A nanobody against a Streptomyces DUF952 protein

The surface this nanobody covered on its target, a DUF952 domain-containing protein from Streptomyces, brought together a short helix bearing two leucines and a tryptophan, a glycine-proline loop, a strand with a methionine and two glutamates, and a tryptophan near the C terminus.

Target sequence: MIFHVVPLDDWLLAPDRPYSPRVLAEGGFIPCTAYESQALAIADTRFREAVGPVMTLMIDEHRLDARLRWEPSPQIYGRINRSAVAGMLEVERDHEGRALALAVWS

Starting nanobody: QVQLVESGGGLVQPGGSLRLSCVASGFTSRNYFDNWFRQAPGKEREFVAGVLSRGGRTYYADSVKGRFTVSRDDAKNTVYLQMNSLKPEDTGVYYCKRVHVISGKGLWGQGTQVTVSS

Co-folded model of the target and the binder:
Amino acid sequence: MIFHVVPLDDWLLAPDRPYSPRVLAEGGFIPCTAYESQALAIADTRFREAVGPVMTLMIDEHRLDARLRWEPSPQIYGRINRSAVAGMLEVERDHEGRALALAVWS
Amino acid sequence: QVQLVESGGGLVQPGGSLRLSCVASGFTSRNYFDNWFRQAPGKEREFVAGVLSRGGRTYYADSVKGRFTVSRDDAKNTVYLQMNSLKPEDTGVYYCKRVHVISGKGLWGQGTQVTVSS
């Protein structure tokens, strides 16, 4: 299981296509984390200004179509097929946008 | 098939209040994000408020924080938008949208007109 932080509205923008974040187009891969604590830290540093829910994708690496490399963190070299997402965690944020915890969604 | 029907719009003076309702039929799933959007003439649709199906956590656009409250009644499968301290800039057609969080499949209601004018 690997993790990727995403604003929910970005995830929902083109739901009939594989997920293709801007970072993929700009850097050639999608950076992920091996641990929930690292995903929470990313949410706290990079997504404070988001309006609406910020989610952490729970990605089953065995369902992923794109190539996955560990350099040293998991990096996805391609779009994320939506069938690879086993679940989501909601980023609980305070009134200042600070990421406080991850809440399980089933 | 799931349908969303909005109601509660109308004409109100500045400073007044309205309560919008969005009734969802044909669905009992709990993996949805229920949203209110609005669209003023000549403007794009904008997010107003939302409530996640699990845990009841709510989200608001900055322009409505402290004035609007979104809530859900699961027994009635209904989402509410309580709008207080209404301003002329709140004028527009208000739409309910229900989105399945993982699949991204969404459904829009037909909208209800809100007009804030003296």

Residues are numbered sequentially along each chain, without an antibody numbering scheme. All structures and binding changes here were computed, and none was confirmed by measurement.

At the start, the nanobody's CDR3 lay against the target's helix, Met88 and Trp105, while CDR2 reached Pro53, Glu90, Glu92 and Trp105. Phe33 in CDR1 rested on target Leu8 and Pro53, and framework Phe47 on target Val51. Each mutant was built from the best design so far, the incumbent, and compared with it.

The thing to know about R54K with Y59H, both in CDR2, is that predicted binding stayed about level. Lys54 lay against target Trp105 as arginine had, adding a backbone hydrogen bond. His59 kept tyrosine's packing on target Gly52 and Pro53 but lost its hydrogen bond to Glu90, which the binder's Arg57 now packed against. The gains may have offset the loss. The starting design remained the incumbent.

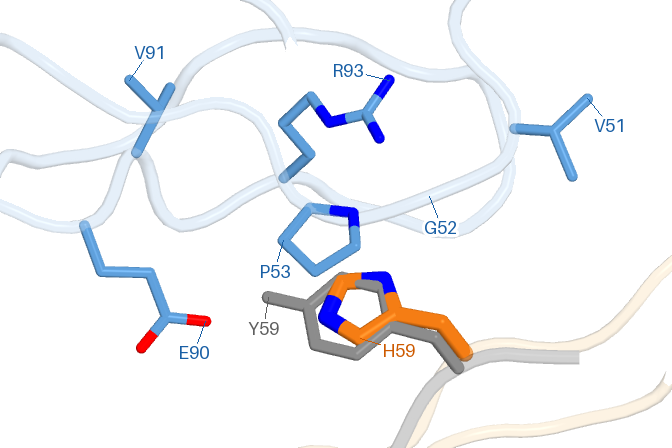
Y59H near target Gly52, Pro53 and Glu90, with the old side chain gray, the new one orange and target residues blue. Here and below, any dashes link polar atoms that lie close in one sampled model; the text goes by what most predictions agree on, which may be fewer bonds.

Our calculations indicated that R30V with Y59H was roughly neutral toward complex formation. Arg30 in CDR1 had only grazed target Trp105, and valine made no lasting contact. His59 again gave up the bond to target Glu90, suggesting that it was dispensable. Elsewhere, the binder's Phe47 left Val51, while its Arg57 and Ile102 gained packing on Glu90 and Gly87. Neither mutation was kept.

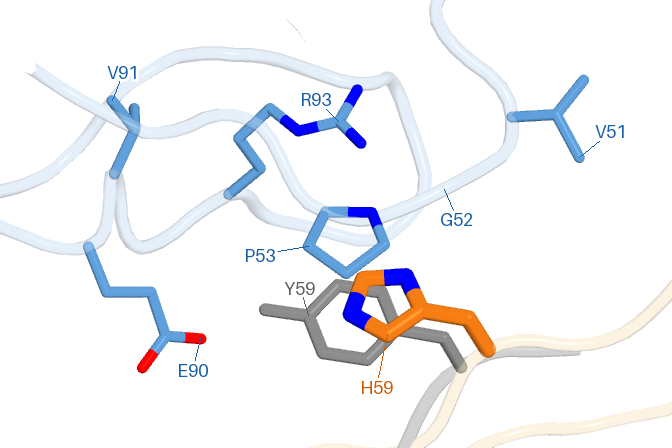
Y59H beside target Val51, Gly52, Pro53 and Glu90.

For predicted binding, S53T with Y59K was very harmful. No reliable pose emerged, so the new contacts are unknown. The binder's Ser53 had merely brushed target Trp105, but Tyr59 had covered Gly52 and Pro53. A flexible lysine may be a poor substitute for a flat ring there, though threonine's extra methyl could also have disturbed CDR2.

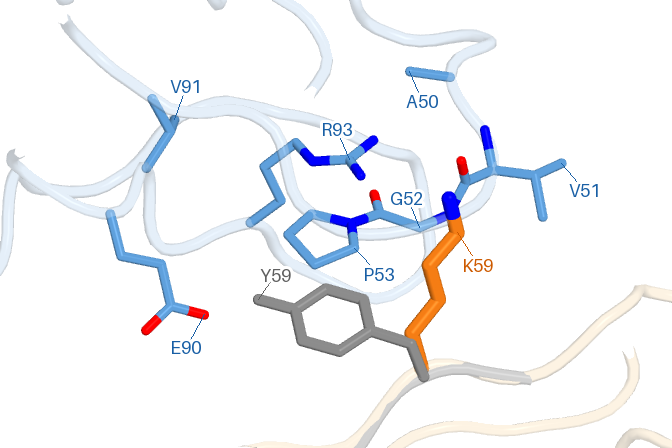
Y59K laid onto the earlier design's pose, near target Gly52, Pro53 and Glu90.

The R57N and V101D mutant's predicted affinity sank far below the incumbent's, and its placement was uncertain. Arg57 had formed salt bridges with target Glu90 and Glu92, which neutral asparagine cannot do. Val101 in CDR3 had sat among target Leu8, Met88 and Trp105, greasy surroundings where burying an aspartate should be costly. Either change could explain the loss.

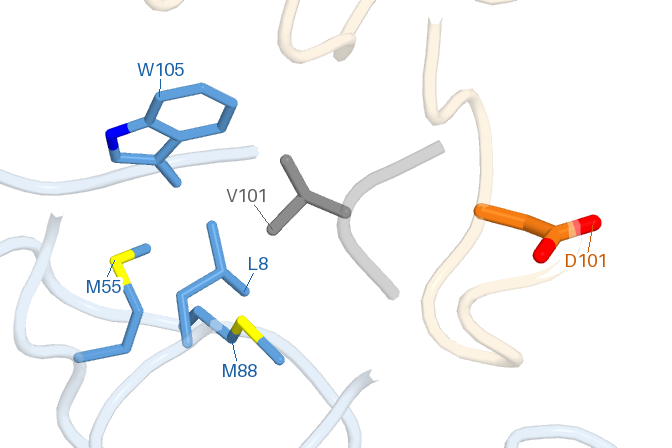
V101D laid onto the earlier design's pose, among target Leu8, Met55, Met88 and Trp105.

When L52N and R54Y were introduced, the modelled complex was much weaker and had no dependable geometry. The binder's Leu52 had nestled against target Pro53, Glu90 and Trp105, and polar asparagine would probably suit the two rings less well. Tyrosine also put a rigid ring where flexible Arg54 had met Trp105.

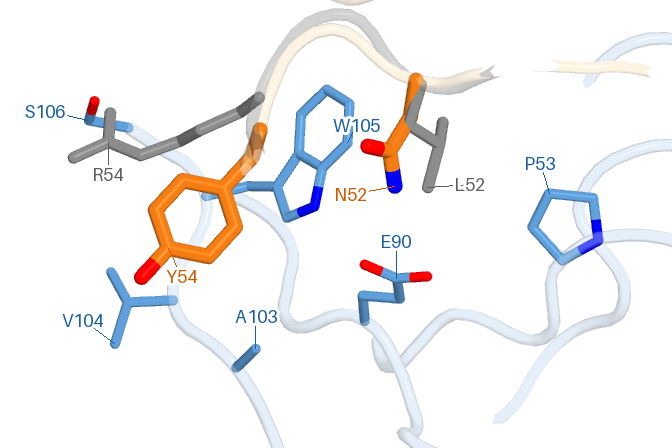
R54Y and L52N laid onto the earlier design's pose, near target Pro53, Glu90 and Trp105.

Basically, H100G with G104N pushed predicted binding downward. Both CDR3 residues had only skimmed target Leu12, with Gly104 also near Pro15, and the mutant could not be placed with confidence. Such light contacts do not explain the drop. Adding one glycine and removing another may have changed the loop's preferred shape.

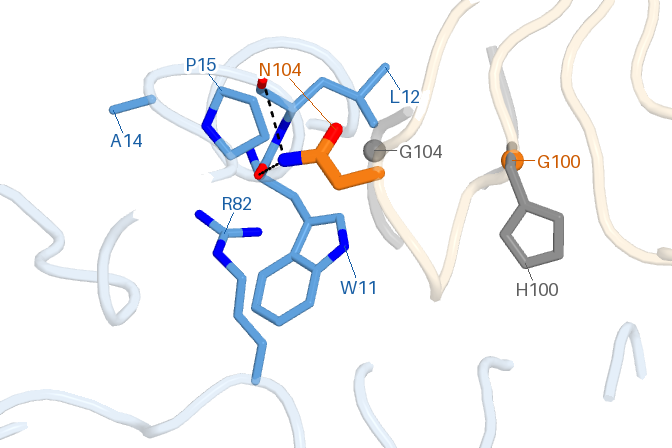
G104N and H100G near target Trp11, Leu12 and Pro15.

V99F with G104L was predicted to weaken the interaction greatly. Val99 had rested on target Leu12, with Gly104 at the edge of the same patch. Both replacements were hydrophobic but considerably bigger, so crowding against the helix is plausible, although there was no trustworthy pose to check.

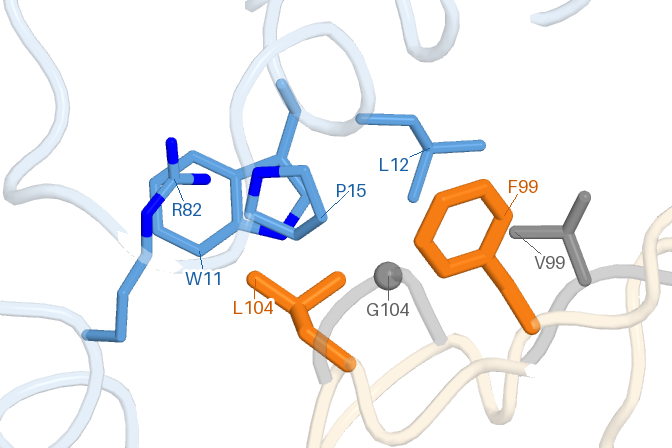
G104L and V99F beside target Trp11, Leu12 and Pro15.

The calculations indicated that R54N with Y59I disfavored complex formation, leaving the binding mode unresolved. Asparagine has less reach than the arginine that had lain on target Trp105. Isoleucine lacks the flat face that both tyrosine and histidine had offered target Gly52 and Pro53. Either could have mattered.

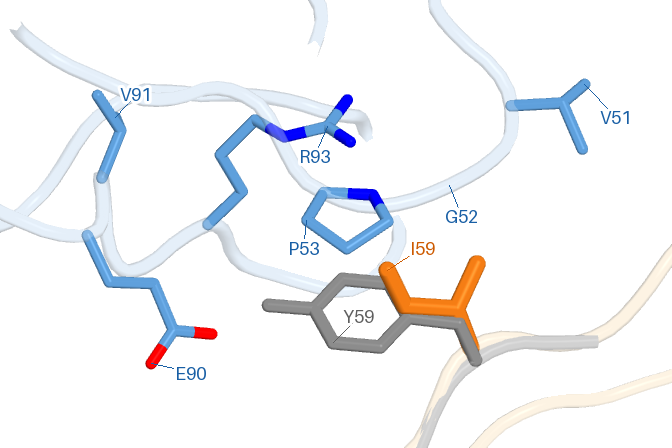
Y59I laid onto the earlier design's pose, near target Gly52, Pro53 and Glu90.

For binding, L52Y with R54F was computed to be severely damaging. Both CDR2 positions had touched target Trp105, and aromatic rings might seem natural partners for it. Yet no convincing pose was found. Perhaps tyrosine overfilled leucine's place between target Pro53 and Trp105, or phenylalanine could not bend into place as arginine had.

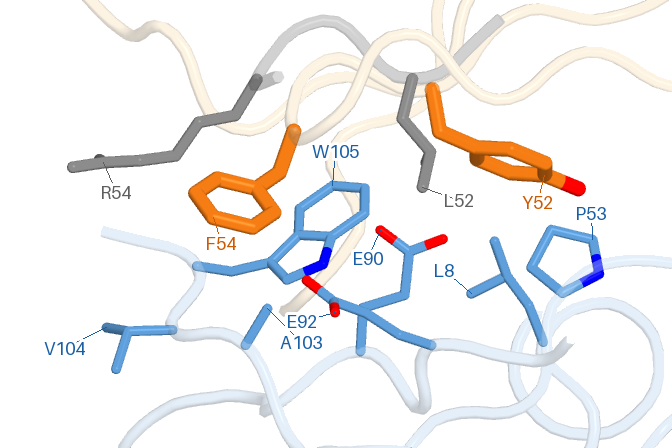
L52Y and R54F near target Pro53, Glu90 and Trp105.

The R54K and S103T mutant's predicted affinity rose above the incumbent's. Lys54 kept arginine's packing on target Trp105 and added a hydrogen bond to that residue's backbone, a natural use for a long chain with an amine tip. Thr103 in CDR3, like serine, hardly reached target Pro15. The new bond is a plausible explanation, but R54K had only tied when paired with Y59H, so the credit stays with the pair. This mutant became the incumbent, carrying both mutations forward.

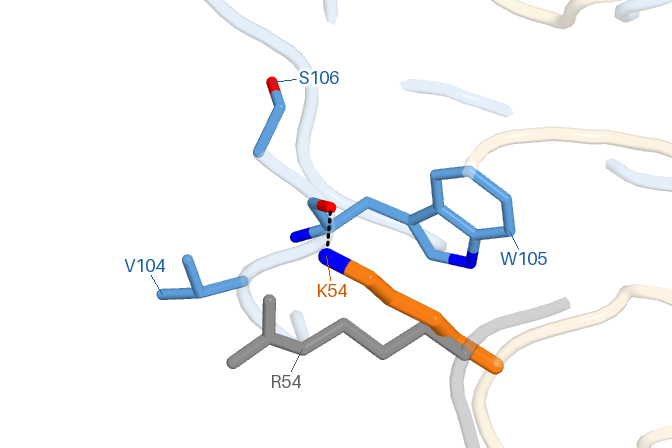
R54K beside target Val104, Trp105 and Ser106.

With R57H and V101F introduced, the predicted complex was far weaker and its arrangement unclear. In the new incumbent, Arg57 had a salt bridge to target Glu90, which a shorter, mostly neutral histidine would struggle to replace. Phenylalanine retained the greasy character of Val101 but may have been too large for the space among target Leu8, Met88 and Trp105.

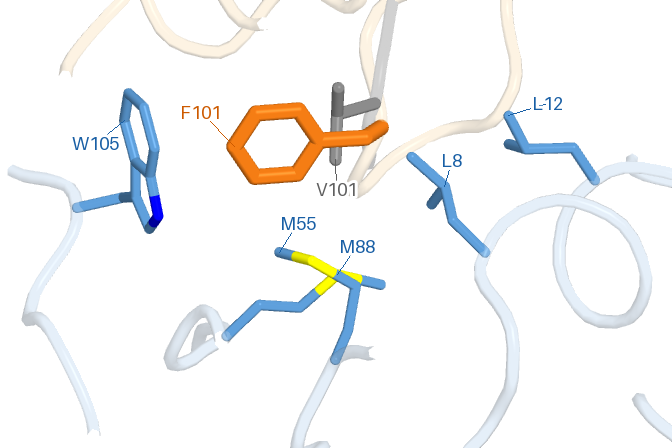
V101F among target Leu8, Leu12, Met88 and Trp105.

V101L with I102W nudged the same loop toward bulkier residues and drove predicted binding down. Leu101 preserved valine's packing and its backbone hydrogen bond to target Trp11. Trp102 reached target Val85, Met88 and Trp105 but lost the backbone bond that Ile102 had made to Trp11, and the binder's Lys54 lost its bond to Trp105. The extra packing apparently did not make up for those hydrogen bonds.

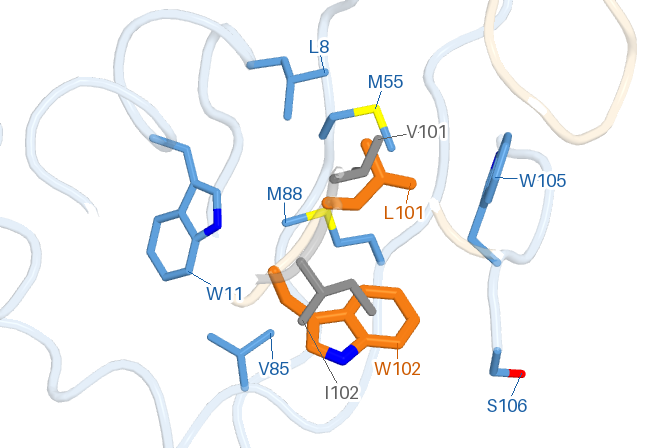
V101L and I102W near target Trp11, Val85, Met88 and Trp105.

The thing to know about R30F with V101W is that it sharply weakened the predicted interaction. No credible docking was obtained. Arg30 had been peripheral, just touching target Trp105, whereas Val101 was central. Forcing tryptophan between target Leu8, Met88 and Trp105 seems the likelier problem, though R30F was not tested alone.

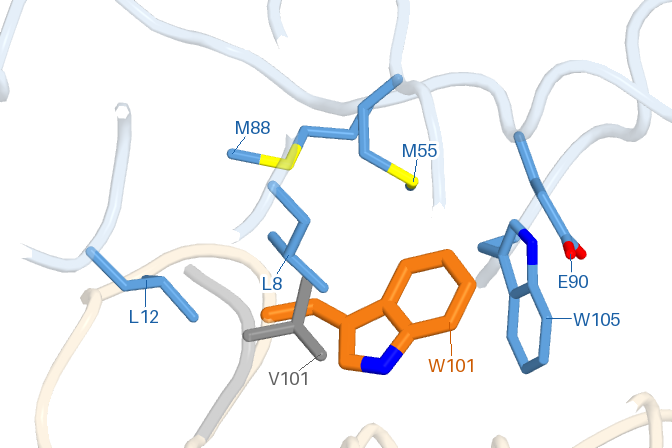
V101W among target Leu8, Met88 and Trp105.

Our calculations indicated that V101K with G104A strongly disfavored complex formation, again without a settled pose. Lysine brought a charge to valine's nonpolar site by target Leu8 and Met88, as aspartate had with the opposite sign. Alanine added just a methyl near target Leu12 and Pro15, but even that can matter if a loop needs glycine's backbone freedom.

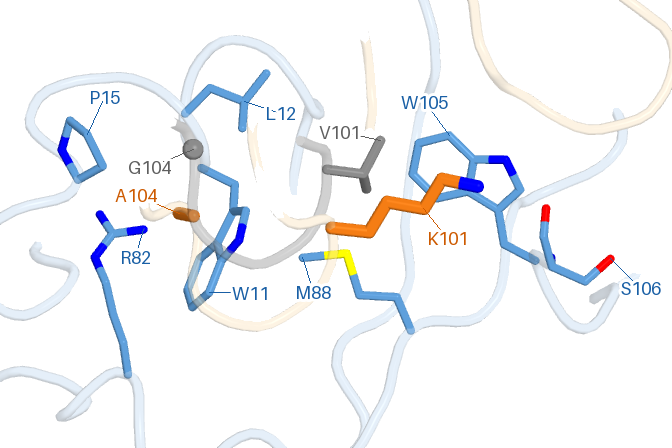
V101K and G104A near target Leu12, Pro15, Met88 and Trp105.

For predicted binding, K54M with R57Q was harmful. Met54 still lay on target Trp105 but had no amine to bond with its backbone. Gln57 still touched target Glu90, yet lost arginine's salt bridge and its packing on Glu92. The pair removed two positive charges from CDR2, suggesting that side chains of similar length were not enough along this acidic edge.

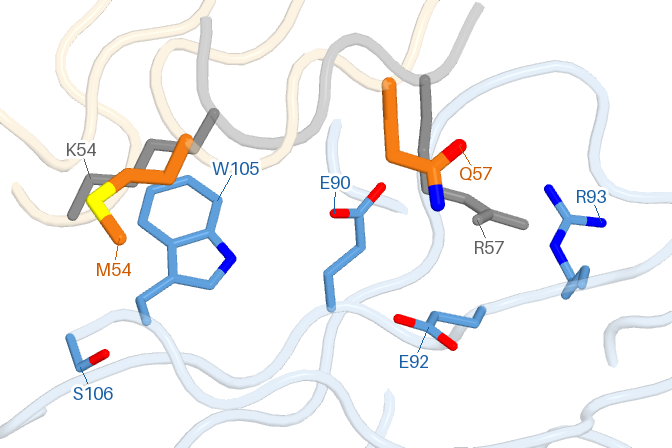
R57Q and K54M near target Glu90, Glu92 and Trp105.

The affinity of the N31R and F33L mutant probably sank below the incumbent's, according to the predictions. In CDR1, Asn31 had packed against target Trp105, whereas arginine only grazed it and Ser106. Leu33 traded phenylalanine's hold on target Leu8 and Pro53 for faint contact with Leu8 and Leu12. The binder's Phe47 also left Val51, and its Lys54 left Trp105, as though the whole interface had loosened.

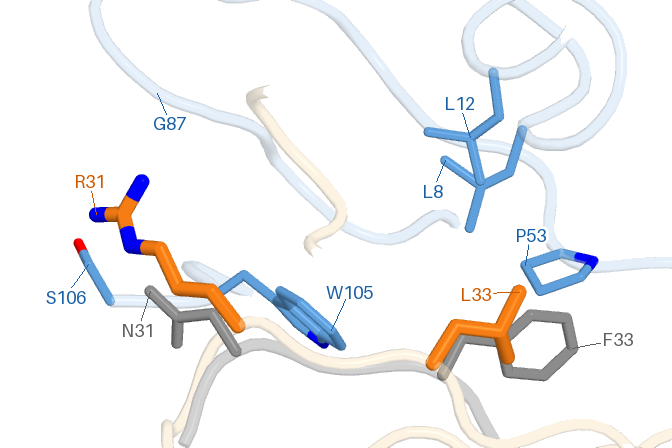
F33L and N31R near target Leu8, Pro53, Trp105 and Ser106.

When F33Y and I102M were introduced, the modelled complex was much tighter. Tyr33 kept a ring against target Leu8 and Pro53, with no new hydrogen bond evident. Met102 retained the backbone bond to target Trp11 and packed on Gly87 and Met88, where the incumbent's isoleucine had not, although the binder's Asn31 lost its packing on Trp105. An unbranched, flexible methionine may settle more easily onto that strand, but neither mutation was tested separately. Both were carried forward in the new incumbent.

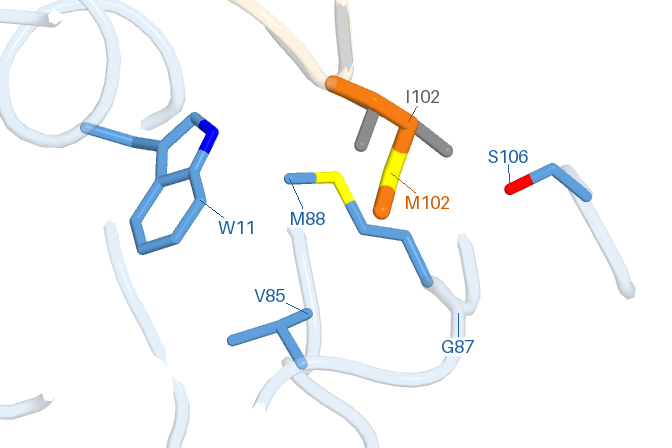
I102M near target Trp11, Gly87 and Met88.

Basically, R57H with T103M pushed computed binding downward. His57 still packed on target Glu90 and Glu92, but a hydrogen bond to Glu90 replaced the salt bridges this incumbent's arginine made to both. Met103 remained as marginal to target Pro15 as threonine had been. Lost charge pairing is therefore the most natural reading.

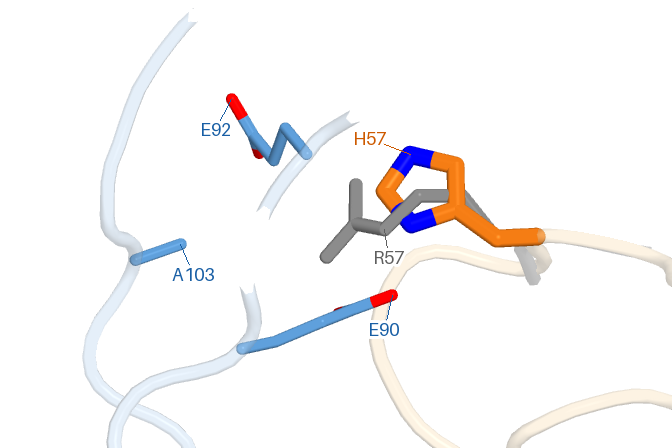
R57H beside target Glu90 and Glu92.

Y32Q with Y33P was predicted to weaken the interaction severely, and the nanobody could not be positioned reliably. Tyr32 had little contact with target Trp105, but Tyr33 had spanned Leu8 and Pro53. Proline removed that aromatic ring and constrained the backbone, so both packing and CDR1 shape may have suffered.

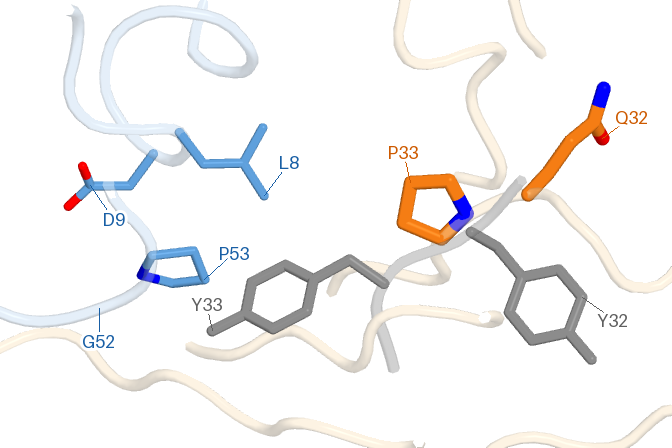
Y33P and Y32Q near target Leu8, Asp9, Gly52 and Pro53.

The best design overall carried F33Y, R54K, I102M and S103T. It was predicted to bind far better than the starting nanobody, with a confidently modelled interface.

Final nanobody: QVQLVESGGGLVQPGGSLRLSCVASGFTSRNYYDNWFRQAPGKEREFVAGVLSKGGRTYYADSVKGRFTVSRDDAKNTVYLQMNSLKPEDTGVYYCKRVHVMTGKGLWGQGTQVTVSS

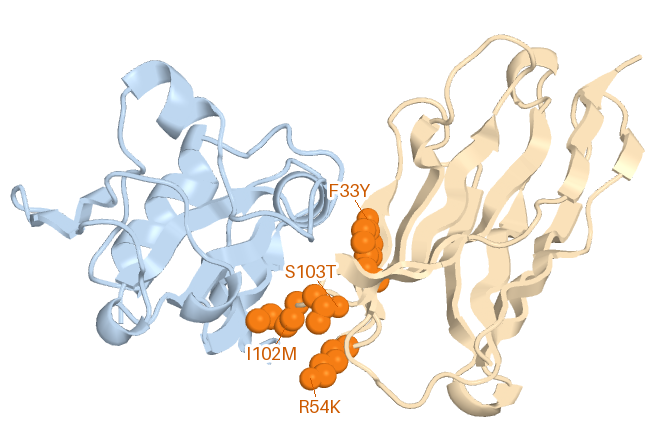
The final complex, with the target pale blue, the binder pale orange and the side chains that differ from the start as orange spheres.

What the predictions favored on this target was a compact hydrophobic center with positive charge beside it. The center was the binder's Val101 among target Leu8, Met88 and Trp105, supported by Val99 on Leu12, Leu52 between Pro53 and Trp105, and a flexible Met102 on Gly87 and Met88. Binder positions 101 and 102 both made backbone hydrogen bonds to target Trp11. Flat rings suited binder position 33, over Leu8 and Pro53, and position 59, over Gly52 and Pro53, while framework Phe47 covered Val51. In CDR2, the predictions favored arginine at 57 for the target's Glu90 and Glu92, and lysine at 54 for the backbone of Trp105.

The changes to avoid, by the same predictions, were charges or large rings at binder position 101, more bulk at 52 or 99, tryptophan at 102, loss of the ring at 33 or 59, loss of positive charge at 54 or 57, and replacement of Gly104. Because the mutations came in pairs, each of these preferences remains an inference.